Mutating a nanobody against a PilZ domain-containing protein

The target is a PilZ domain-containing protein from Acidobacteriota, possibly one domain of it: MMKPDSEGGHFTTERRHNDRKKLIVDVRFEGGDATGIANTRDIGSGGFYMTTTAELTTGMPLVAKLTLGGRELRLDGVVAYTDPGHGVGVRFKDISDEDLNFLESALDLDA

The starting nanobody, numbered sequentially along its chain: DVQLVESGGGLVQAGGSLRLSCAASGFTFSDSHMYWGRQAPGKGREWVSFINPGGDSTAYASSVKGRFTISRDNAKNTLYLQMNNLKPEDTALYYCAKDNFVYMRTKTSWGQGTQVTVSS

Backbone model:
């Protein structure tokens, strides 16, 4: 079909989906008309859930600035699902190898 | 195969207007969230606008809100971007895009882009 960016980013299918950690990470986000500050409830190599009442819709792109390991990491994401009144799940979008390596390293630094 | 083919770019003076089109094939267009993105010289790609499958929910980057309008025609499998009051900082290669879900993450399929150049 296509390599590797079309529908089968096969290197991403080898990541364990259970790498989510219950960490509170400060997030500054921008998605459409919504901008805000939130906290994650959990975060992993594939994305995060953040608590927010911002009006976001499934499929909406957003930019997230996460403070991890003493650095601010700017990642693109997409709203994967919404939980109105509570928060949203965000899936990382087109994450670079450099950012993914940093993210994975920072998440091994539990409190 | 996902195919996205942009057209309608060109050279325009500041304050002018252009309408971009994107012909889509190789997937069910009417079920897909669609996007416009752009890449200015020496910069990374940034999203510009979003539209849901039904066309009734849209969003814009703050830098273009009020000037750009995204729309779609599901019968023609075509995405549009109406760009008004263009500024030199809007100069970029403009891309049509759709997301694909791959395991835990999202990968974007991009068109080849259409060049928009805004002169002062």
């Amino acid at each position: 079909m296509m390599k590797p960016d079309s529908e089968g980013g096969h290197f991403t299918t080898e990541r364990r989906h259970n790498d989510r950690k219950k960490l509170i990470v400060d997030v500054r986000f921008e998605g459409g008309d919504a901008t805000g500050i939130a906290n994650t409830r959990d975060i992993g190599s594939g994305g995060f859930y953040m608590t927010t009442t911002a009006e976001l819709t499934t499929g909406m792109p957003l930019v997230a600035k996460l403070t991890l390991g003493g650095r601010e990491l700017r990642l693109d994401g997409v709203v994967a699902y919404t939980d109105p009144g509570h928060g949203v799940g965000v899936r990382f979008k087109d994450i670079s190898d450099e950012d993914l390596n940093f993210l994975e390293s920072a998440l091994d630094l539990d409190a | 195969d996902v195919q996205l083919v942009e057209s309608g770019g060109g050279l325009v003076q500041a304050g002018g207007s252009l309408r971009l089109s994107c012909a889509a094939s190789g997937f069910t267009f009417s079920d897909s969230h669609m996007y416009w993105g752009r890449q200015a010289p020496g910069k990374g790609r940034e999203w510009v606008s979003f539209i849901n499958p039904g066309g009734d929910s849209t969003a814009y980057a703050s830098s273009v809100k009020g000037r750009f309008t995204i729309s779609r025609d599901n019968a023609k499998n075509t995405l549009y971007l109406q760009m008004n009051n263009l500024k030199p900082e809007d100069t970029a290669l403009y891309y049509c895009a759709k997301d694909n879900f791959v395991y835990m993450r999202t990968k974007t399929s991009w068109g080849q882009g259409t060049q928009v150049t805004v002169s002062s």

All structures here, and all verdicts on binding, are computed rather than measured.

Q: What would you expect F50Q in the nanobody to do to the strength of binding?

A: Probably weaken it greatly. Phe50, in CDR2, lies against the target's Gly59, Met60 and Pro61, and with glutamine no reliable binding pose emerges. A flexible, polar amide is presumably a poor substitute for a flat ring on this surface. The parent, meaning the best design so far, remains the starting nanobody.

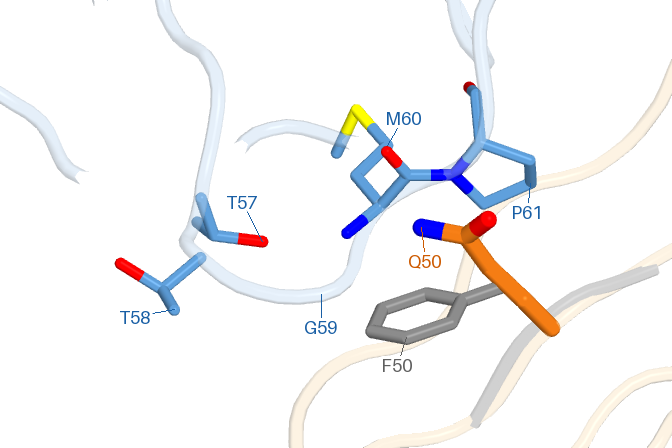
F50Q laid onto the parent's pose near target residues Thr57 to Pro61, with the old side chain gray, the new one orange and the target's residues blue. Dashes in these pictures mark polar contacts in a single prediction; the text follows the consensus of the predictions, so the two can differ.

Q: R105D/K107H: good idea or bad idea for binding?

A: Bad idea; predicted binding drops sharply. In the parent's CDR3, Arg105 hydrogen-bonds to the target's Ser45 and leans on its Leu100, while Lys107 only grazes target Asp94. The variant cannot be placed with confidence. A short, negative aspartate may suit this site poorly, but either mutation could be responsible, and neither is kept.

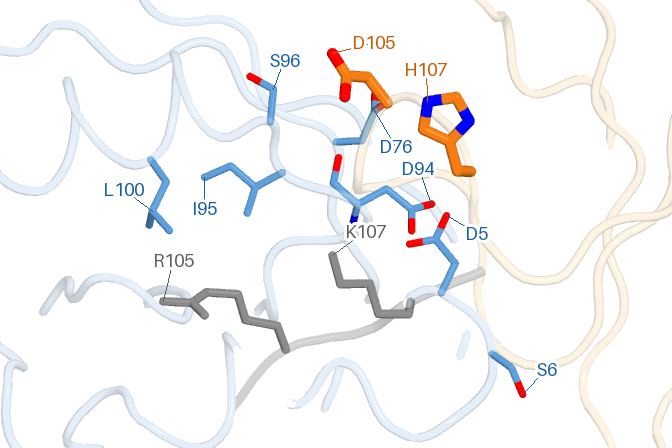
R105D/K107H laid onto the parent's pose, near target Asp94, Ile95 and Leu100.

Q: Does the R105L variant lose affinity for the target?

A: No, predicted affinity is about the same. The pose shifts, and leucine gives up the contacts with target Ser45 and Leu100 for a light touch on Ile95. It also removes a positive charge that sat close to the target's Arg15, so the losses and the relief may cancel. The parent keeps Arg105.

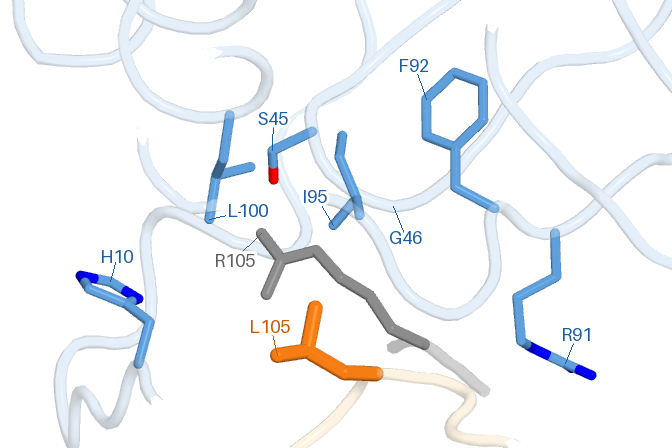
R105L among target residues including Ser45, Ile95 and Leu100.

Q: As we decide which designs to keep, should Y35V/S109G bind worse than the parent?

A: Yes, far worse by prediction. Tyr35, in CDR1, hydrogen-bonds to the backbone of target Gly59 and rests on target Pro61, whereas Ser109, in CDR3, has no lasting contact. The variant finds no dependable pose. Valine may be too short to reach the proline, and glycine may loosen the loop, but this step cannot separate the two. Both are dropped.

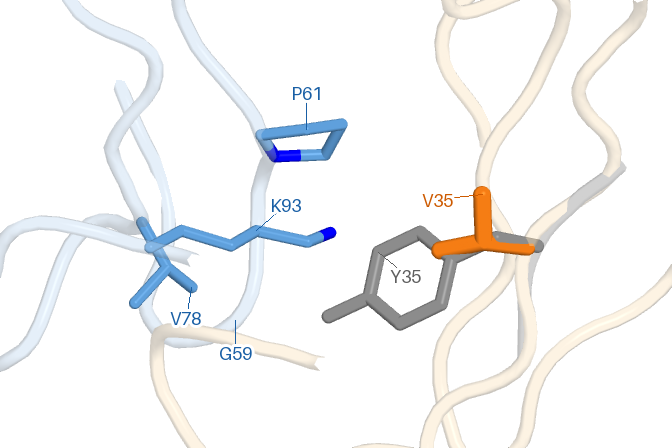
Y35V laid onto the parent's pose, with target Gly59, Pro61, Val78 and Lys93.

Q: Is Y35W/T108I worth synthesizing if our goal is tighter predicted binding?

A: No, it is expected to bind much worse. Tryptophan lacks the hydroxyl that Tyr35 offers target Gly59. In CDR3, Thr108 hydrogen-bonds to target Asp94 through both backbone and side chain, and isoleucine cannot supply the side-chain bond. With no trustworthy pose for the variant, we cannot say which loss matters. The parent stands.

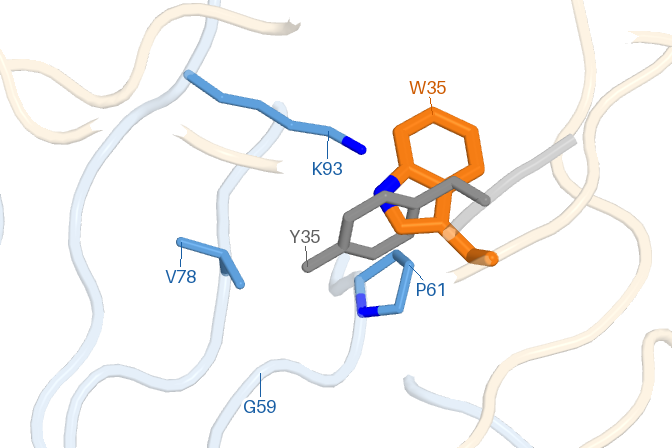
Y35W with target Gly59, Pro61, Val78 and Lys93.

Q: What, if anything, would you expect Y35W/T106Y to do to binding?

A: Probably strengthen it. Trp35 loses the bond to target Gly59 but stays against Pro61. In CDR3, Tyr106 keeps threonine's contacts with target Val78 and Lys93 and its backbone hydrogen bonds with Phe92 and Asp94, and it also reaches Arg91. The pose shifts, and the nanobody's Asp99 now meets target Val78.

The larger ring at 106 plausibly covers more of the target, although neither mutation is tested alone. Since Trp35 is acceptable here, suspicion for the previous step leans toward T108I. This double mutant becomes the parent.

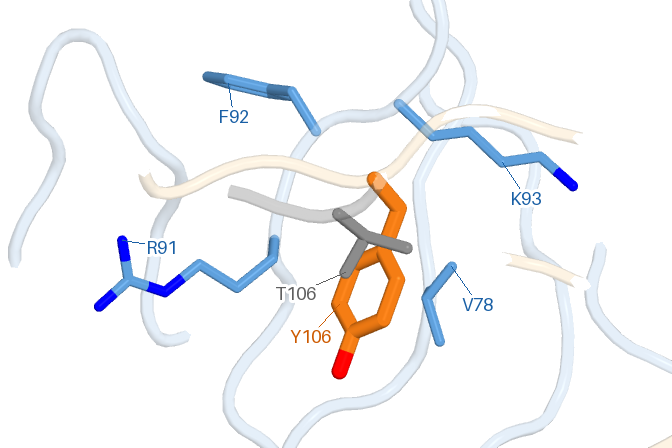
T106Y with target Val78, Arg91, Phe92 and Lys93.

Q: Is F101L a good idea or a bad one?

A: A good one; computed affinity rises. Phe101, in CDR3, lies against target Gly8 and Arg91, while leucine only brushes Arg91. Further along the loop, however, Met104 and Arg105 both gain contact with target Gly46. Removing the ring may let those neighbors settle more closely. Leu101 is carried forward.

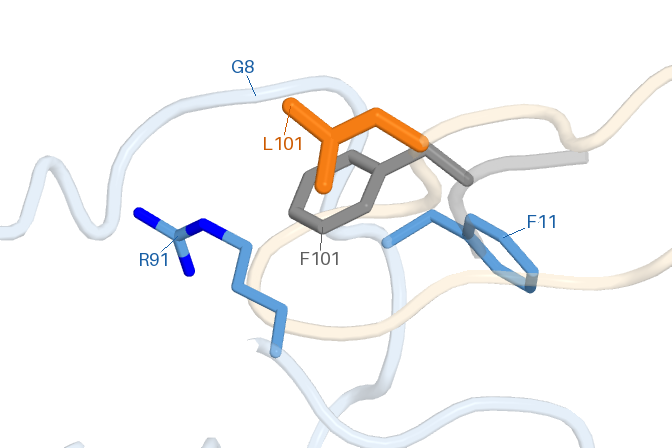
F101L with target Gly8, Phe11 and Arg91.

Q: Does K107Y cost the nanobody affinity?

A: Yes, a large loss is predicted. Lys107 hardly meets target Asp94, and tyrosine only skims Lys93 and Asp94. The damage appears elsewhere: the nanobody's Met104 and Arg105 both lose target Gly46, and Arg105 also loses target Phe92. A residue with little contact of its own may still help shape the loop, and Lys107 stays.

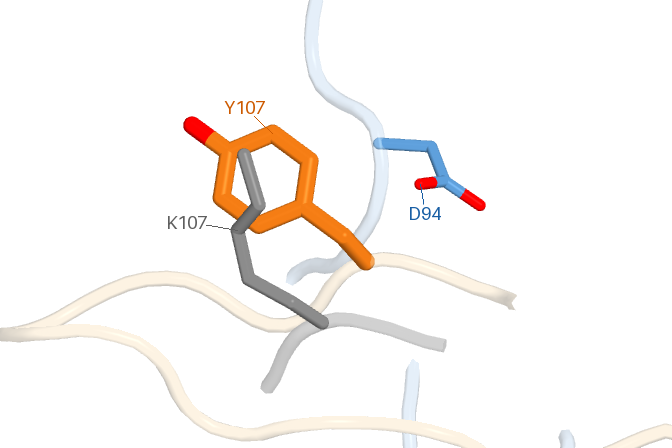
K107Y beside target Asp94.

Q: Should we expect Y106D to bind the target worse than the parent does?

A: Yes, it is expected to bind far worse. Tyr106 spreads over target Val78, Arg91 and Lys93, and with aspartate no convincing pose remains. Two positive neighbors might seem to invite an acid, but arginine and lysine also have long hydrocarbon stems. Together with the valine, these seem to prefer a broad ring. Tyr106 is retained.

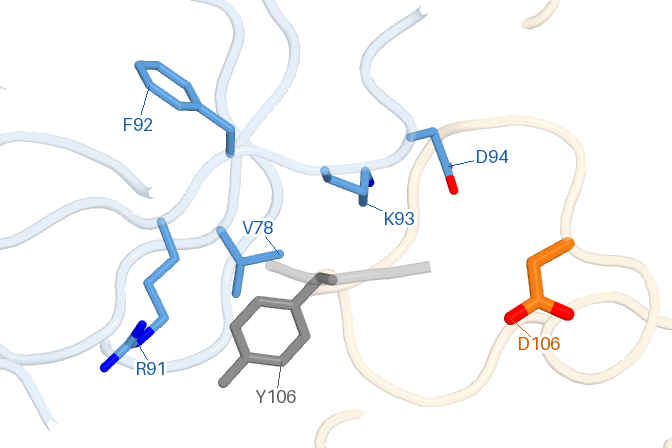
Y106D laid onto the parent's pose, with target Val78 and Arg91 to Asp94.

Q: If we want tighter predicted binding, is S57R/R105L worth making?

A: No, it is modelled to bind far more weakly. Ser57, in CDR2, only grazes target Thr57, while Arg105 now bonds to the backbone of target Ser45 and lies against Gly46, Phe92 and Leu100. The variant has no reliable pose. R105L was tolerated in the starting design, so either Arg57 is harmful or this parent depends more on Arg105, or both. Neither mutation is kept.

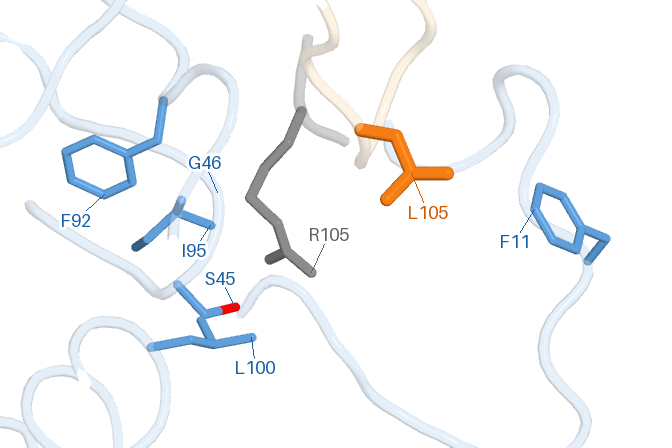
R105L laid onto the parent's pose, near target Ser45, Gly46, Phe92 and Leu100.

Q: What effect would you expect from L101Q?

A: Stronger binding is predicted. Leucine and glutamine both make only glancing contact with target Arg91, so the contacts do not explain the gain. A polar side chain may simply be more comfortable at a position so little engaged with the target. Gln101 joins the parent.

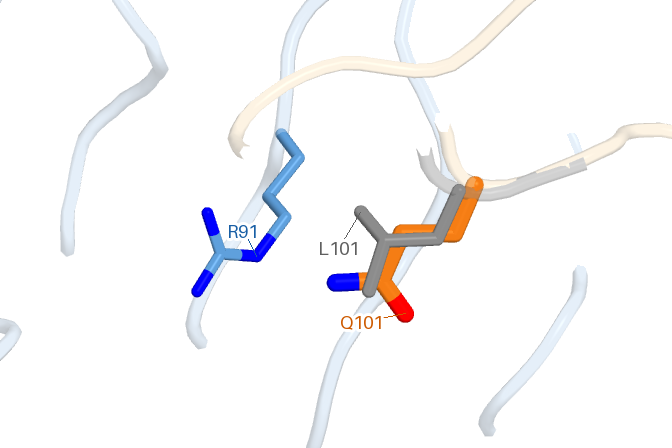
L101Q beside target Arg91.

Q: And Y106V: good or bad for binding?

A: Bad; modelled binding falls steeply. Valine still meets target Val78, Arg91 and Lys93, and even adds Phe11, but the backbone bond with Phe92 disappears. The nanobody's Asp99 also loses target Val78, its Met104 loses target Gly46, and its Arg105 loses the bond to target Ser45. Tyrosine apparently helps seat the whole loop, and it stays.

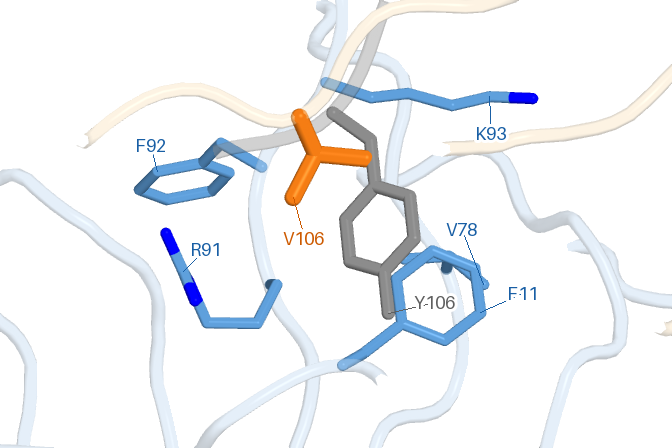
Y106V with target Phe11, Val78, Arg91, Phe92 and Lys93.

Q: Does the S57G/R105F variant lose affinity?

A: Yes, predicted affinity is much lower. Gly57 gives up serine's faint touch on target Thr57. Phe105 finds the target's hydrophobic Ile95 and Leu100, but lacks arginine's bond to Ser45 and its contacts with Gly46 and Phe92. The nanobody's Met104 loses target Gly46 too. Hydrophobic contact may not replace what arginine does in this parent, although Gly57 could share the blame. The parent is unchanged.

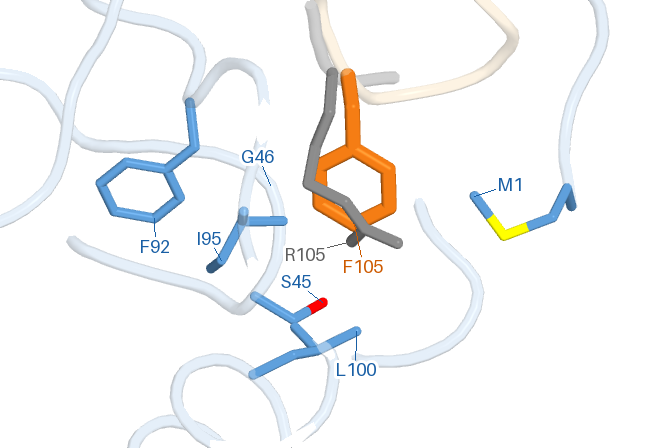
R105F near target Ser45, Gly46, Phe92, Ile95 and Leu100.

Q: In choosing what to keep, should we rank Y103F below the parent?

A: No, it should bind about as well, by prediction. Tyr103, in CDR3, has no persistent contact, and phenylalanine only brushes target Lys3 and Arg16. The hydroxyl seems to contribute little. With nothing gained, the mutation is not adopted.

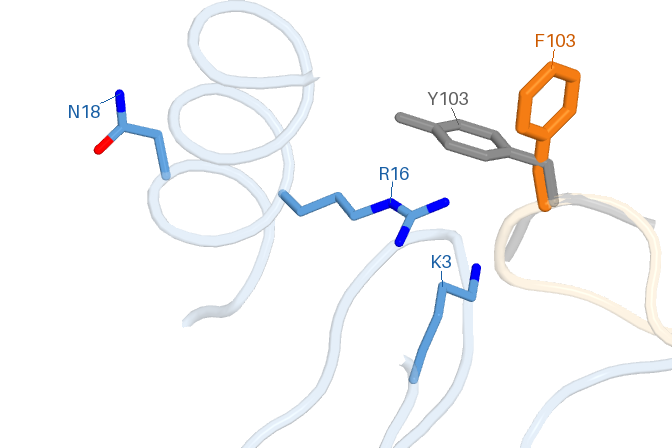
Y103F with target Lys3, Arg16 and Asn18.

Q: Would Q101M be worth synthesizing for tighter predicted binding?

A: No, it is expected to bind far worse. Methionine loses glutamine's slight contact with target Arg91. The nanobody's Asp99, Met104 and Arg105 also lose their respective holds on target Val78, Gly46 and Ser45. Position 101 seems to act through the rest of the loop, though the contacts do not reveal why methionine fares so badly when leucine, also nonpolar, was acceptable. Gln101 stays.

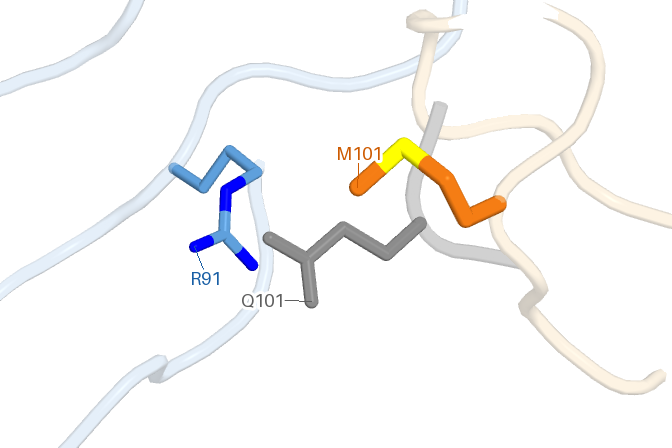
Q101M beside target Arg91.

Q: What would you expect S57K/Y103G to do to binding?

A: Probably strengthen it. Lys57 rests against target Thr57, which serine scarcely reached, while position 103 has no stable contact before or after. The longer lysine may add useful packing, and glycine may let CDR3 turn more easily, but the credit cannot be divided. Both mutations pass into the parent.

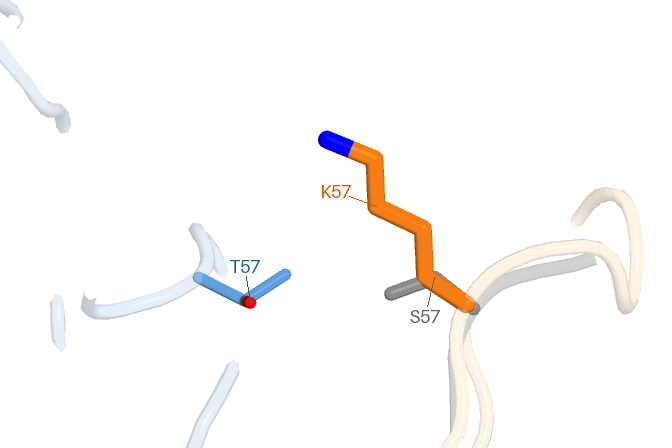
S57K beside target Thr57.

Q: R105M: good idea or bad idea?

A: Bad idea; computed binding drops a long way. Methionine keeps contact with target Gly46 and Leu100 and adds Ile95, but it loses Phe92 and the hydrogen bond to the Ser45 backbone. This single mutation suggests that the loop, as it now sits, needs arginine's polar tip as well as its long stem. Arg105 is retained.

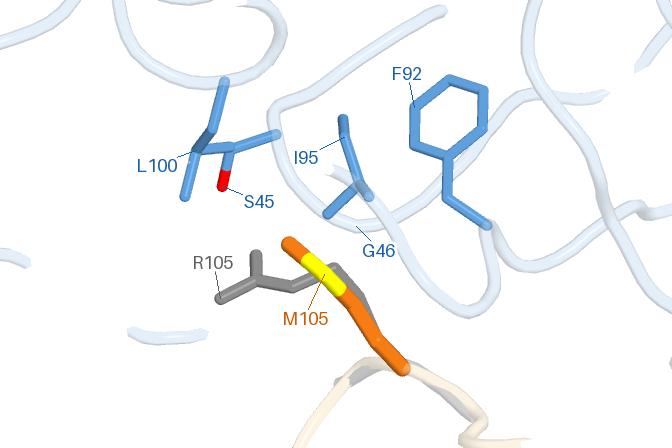
R105M with target Ser45, Gly46, Phe92, Ile95 and Leu100.

The best design overall carries Y35W/S57K/F101Q/Y103G/T106Y. Its interface is modelled with confidence, and it is predicted to bind far better than the start.

Its sequence: DVQLVESGGGLVQAGGSLRLSCAASGFTFSDSHMWWGRQAPGKGREWVSFINPGGDKTAYASSVKGRFTISRDNAKNTLYLQMNNLKPEDTALYYCAKDNQVGMRYKTSWGQGTQVTVSS

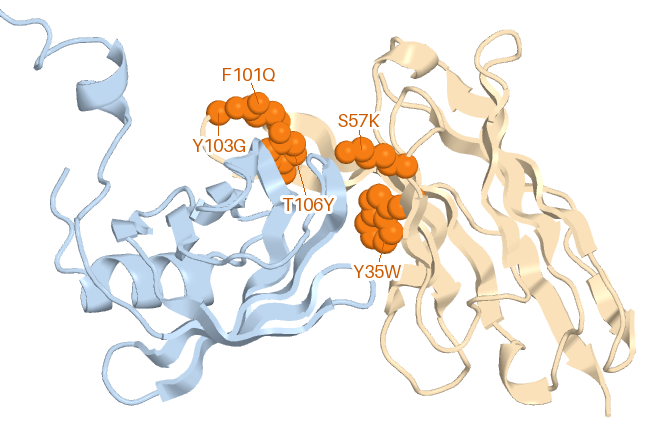
The whole final complex, with the target pale blue, the nanobody pale orange and the side chains that differ from the start as orange spheres.

The predictions favor a CDR3 that pairs backbone to backbone with the target's Phe92 and Asp94. Position 106 makes that pairing and does best as tyrosine, covering target Val78, Arg91 and Lys93. Around it, the nanobody's Asp99 forms a salt bridge with target Lys93, Thr108 hydrogen-bonds to target Lys93 and Asp94, and Met104 lies on target His17. At 105, arginine is favored in the improved designs, where it bonds to target Ser45 and rests against Gly46, Phe92 and Leu100.

On the target's stretch from Thr57 to Pro61, the favored design presents the rings of His33, Trp35 and Phe50, with Lys57 alongside, a mutation that arrived together with Gly103. In the framework, Trp47 meets target Gly32 and Lys65 pairs with target Asp33, though neither was varied.

The predictions argue against glutamine at 50, small side chains at 106, and a purely hydrophobic residue at 105 once the loop is seated. They also counsel care at nanobody positions that scarcely meet the target: glutamine does best at 101 and lysine beats tyrosine at 107, apparently because these residues influence how their neighbors fit.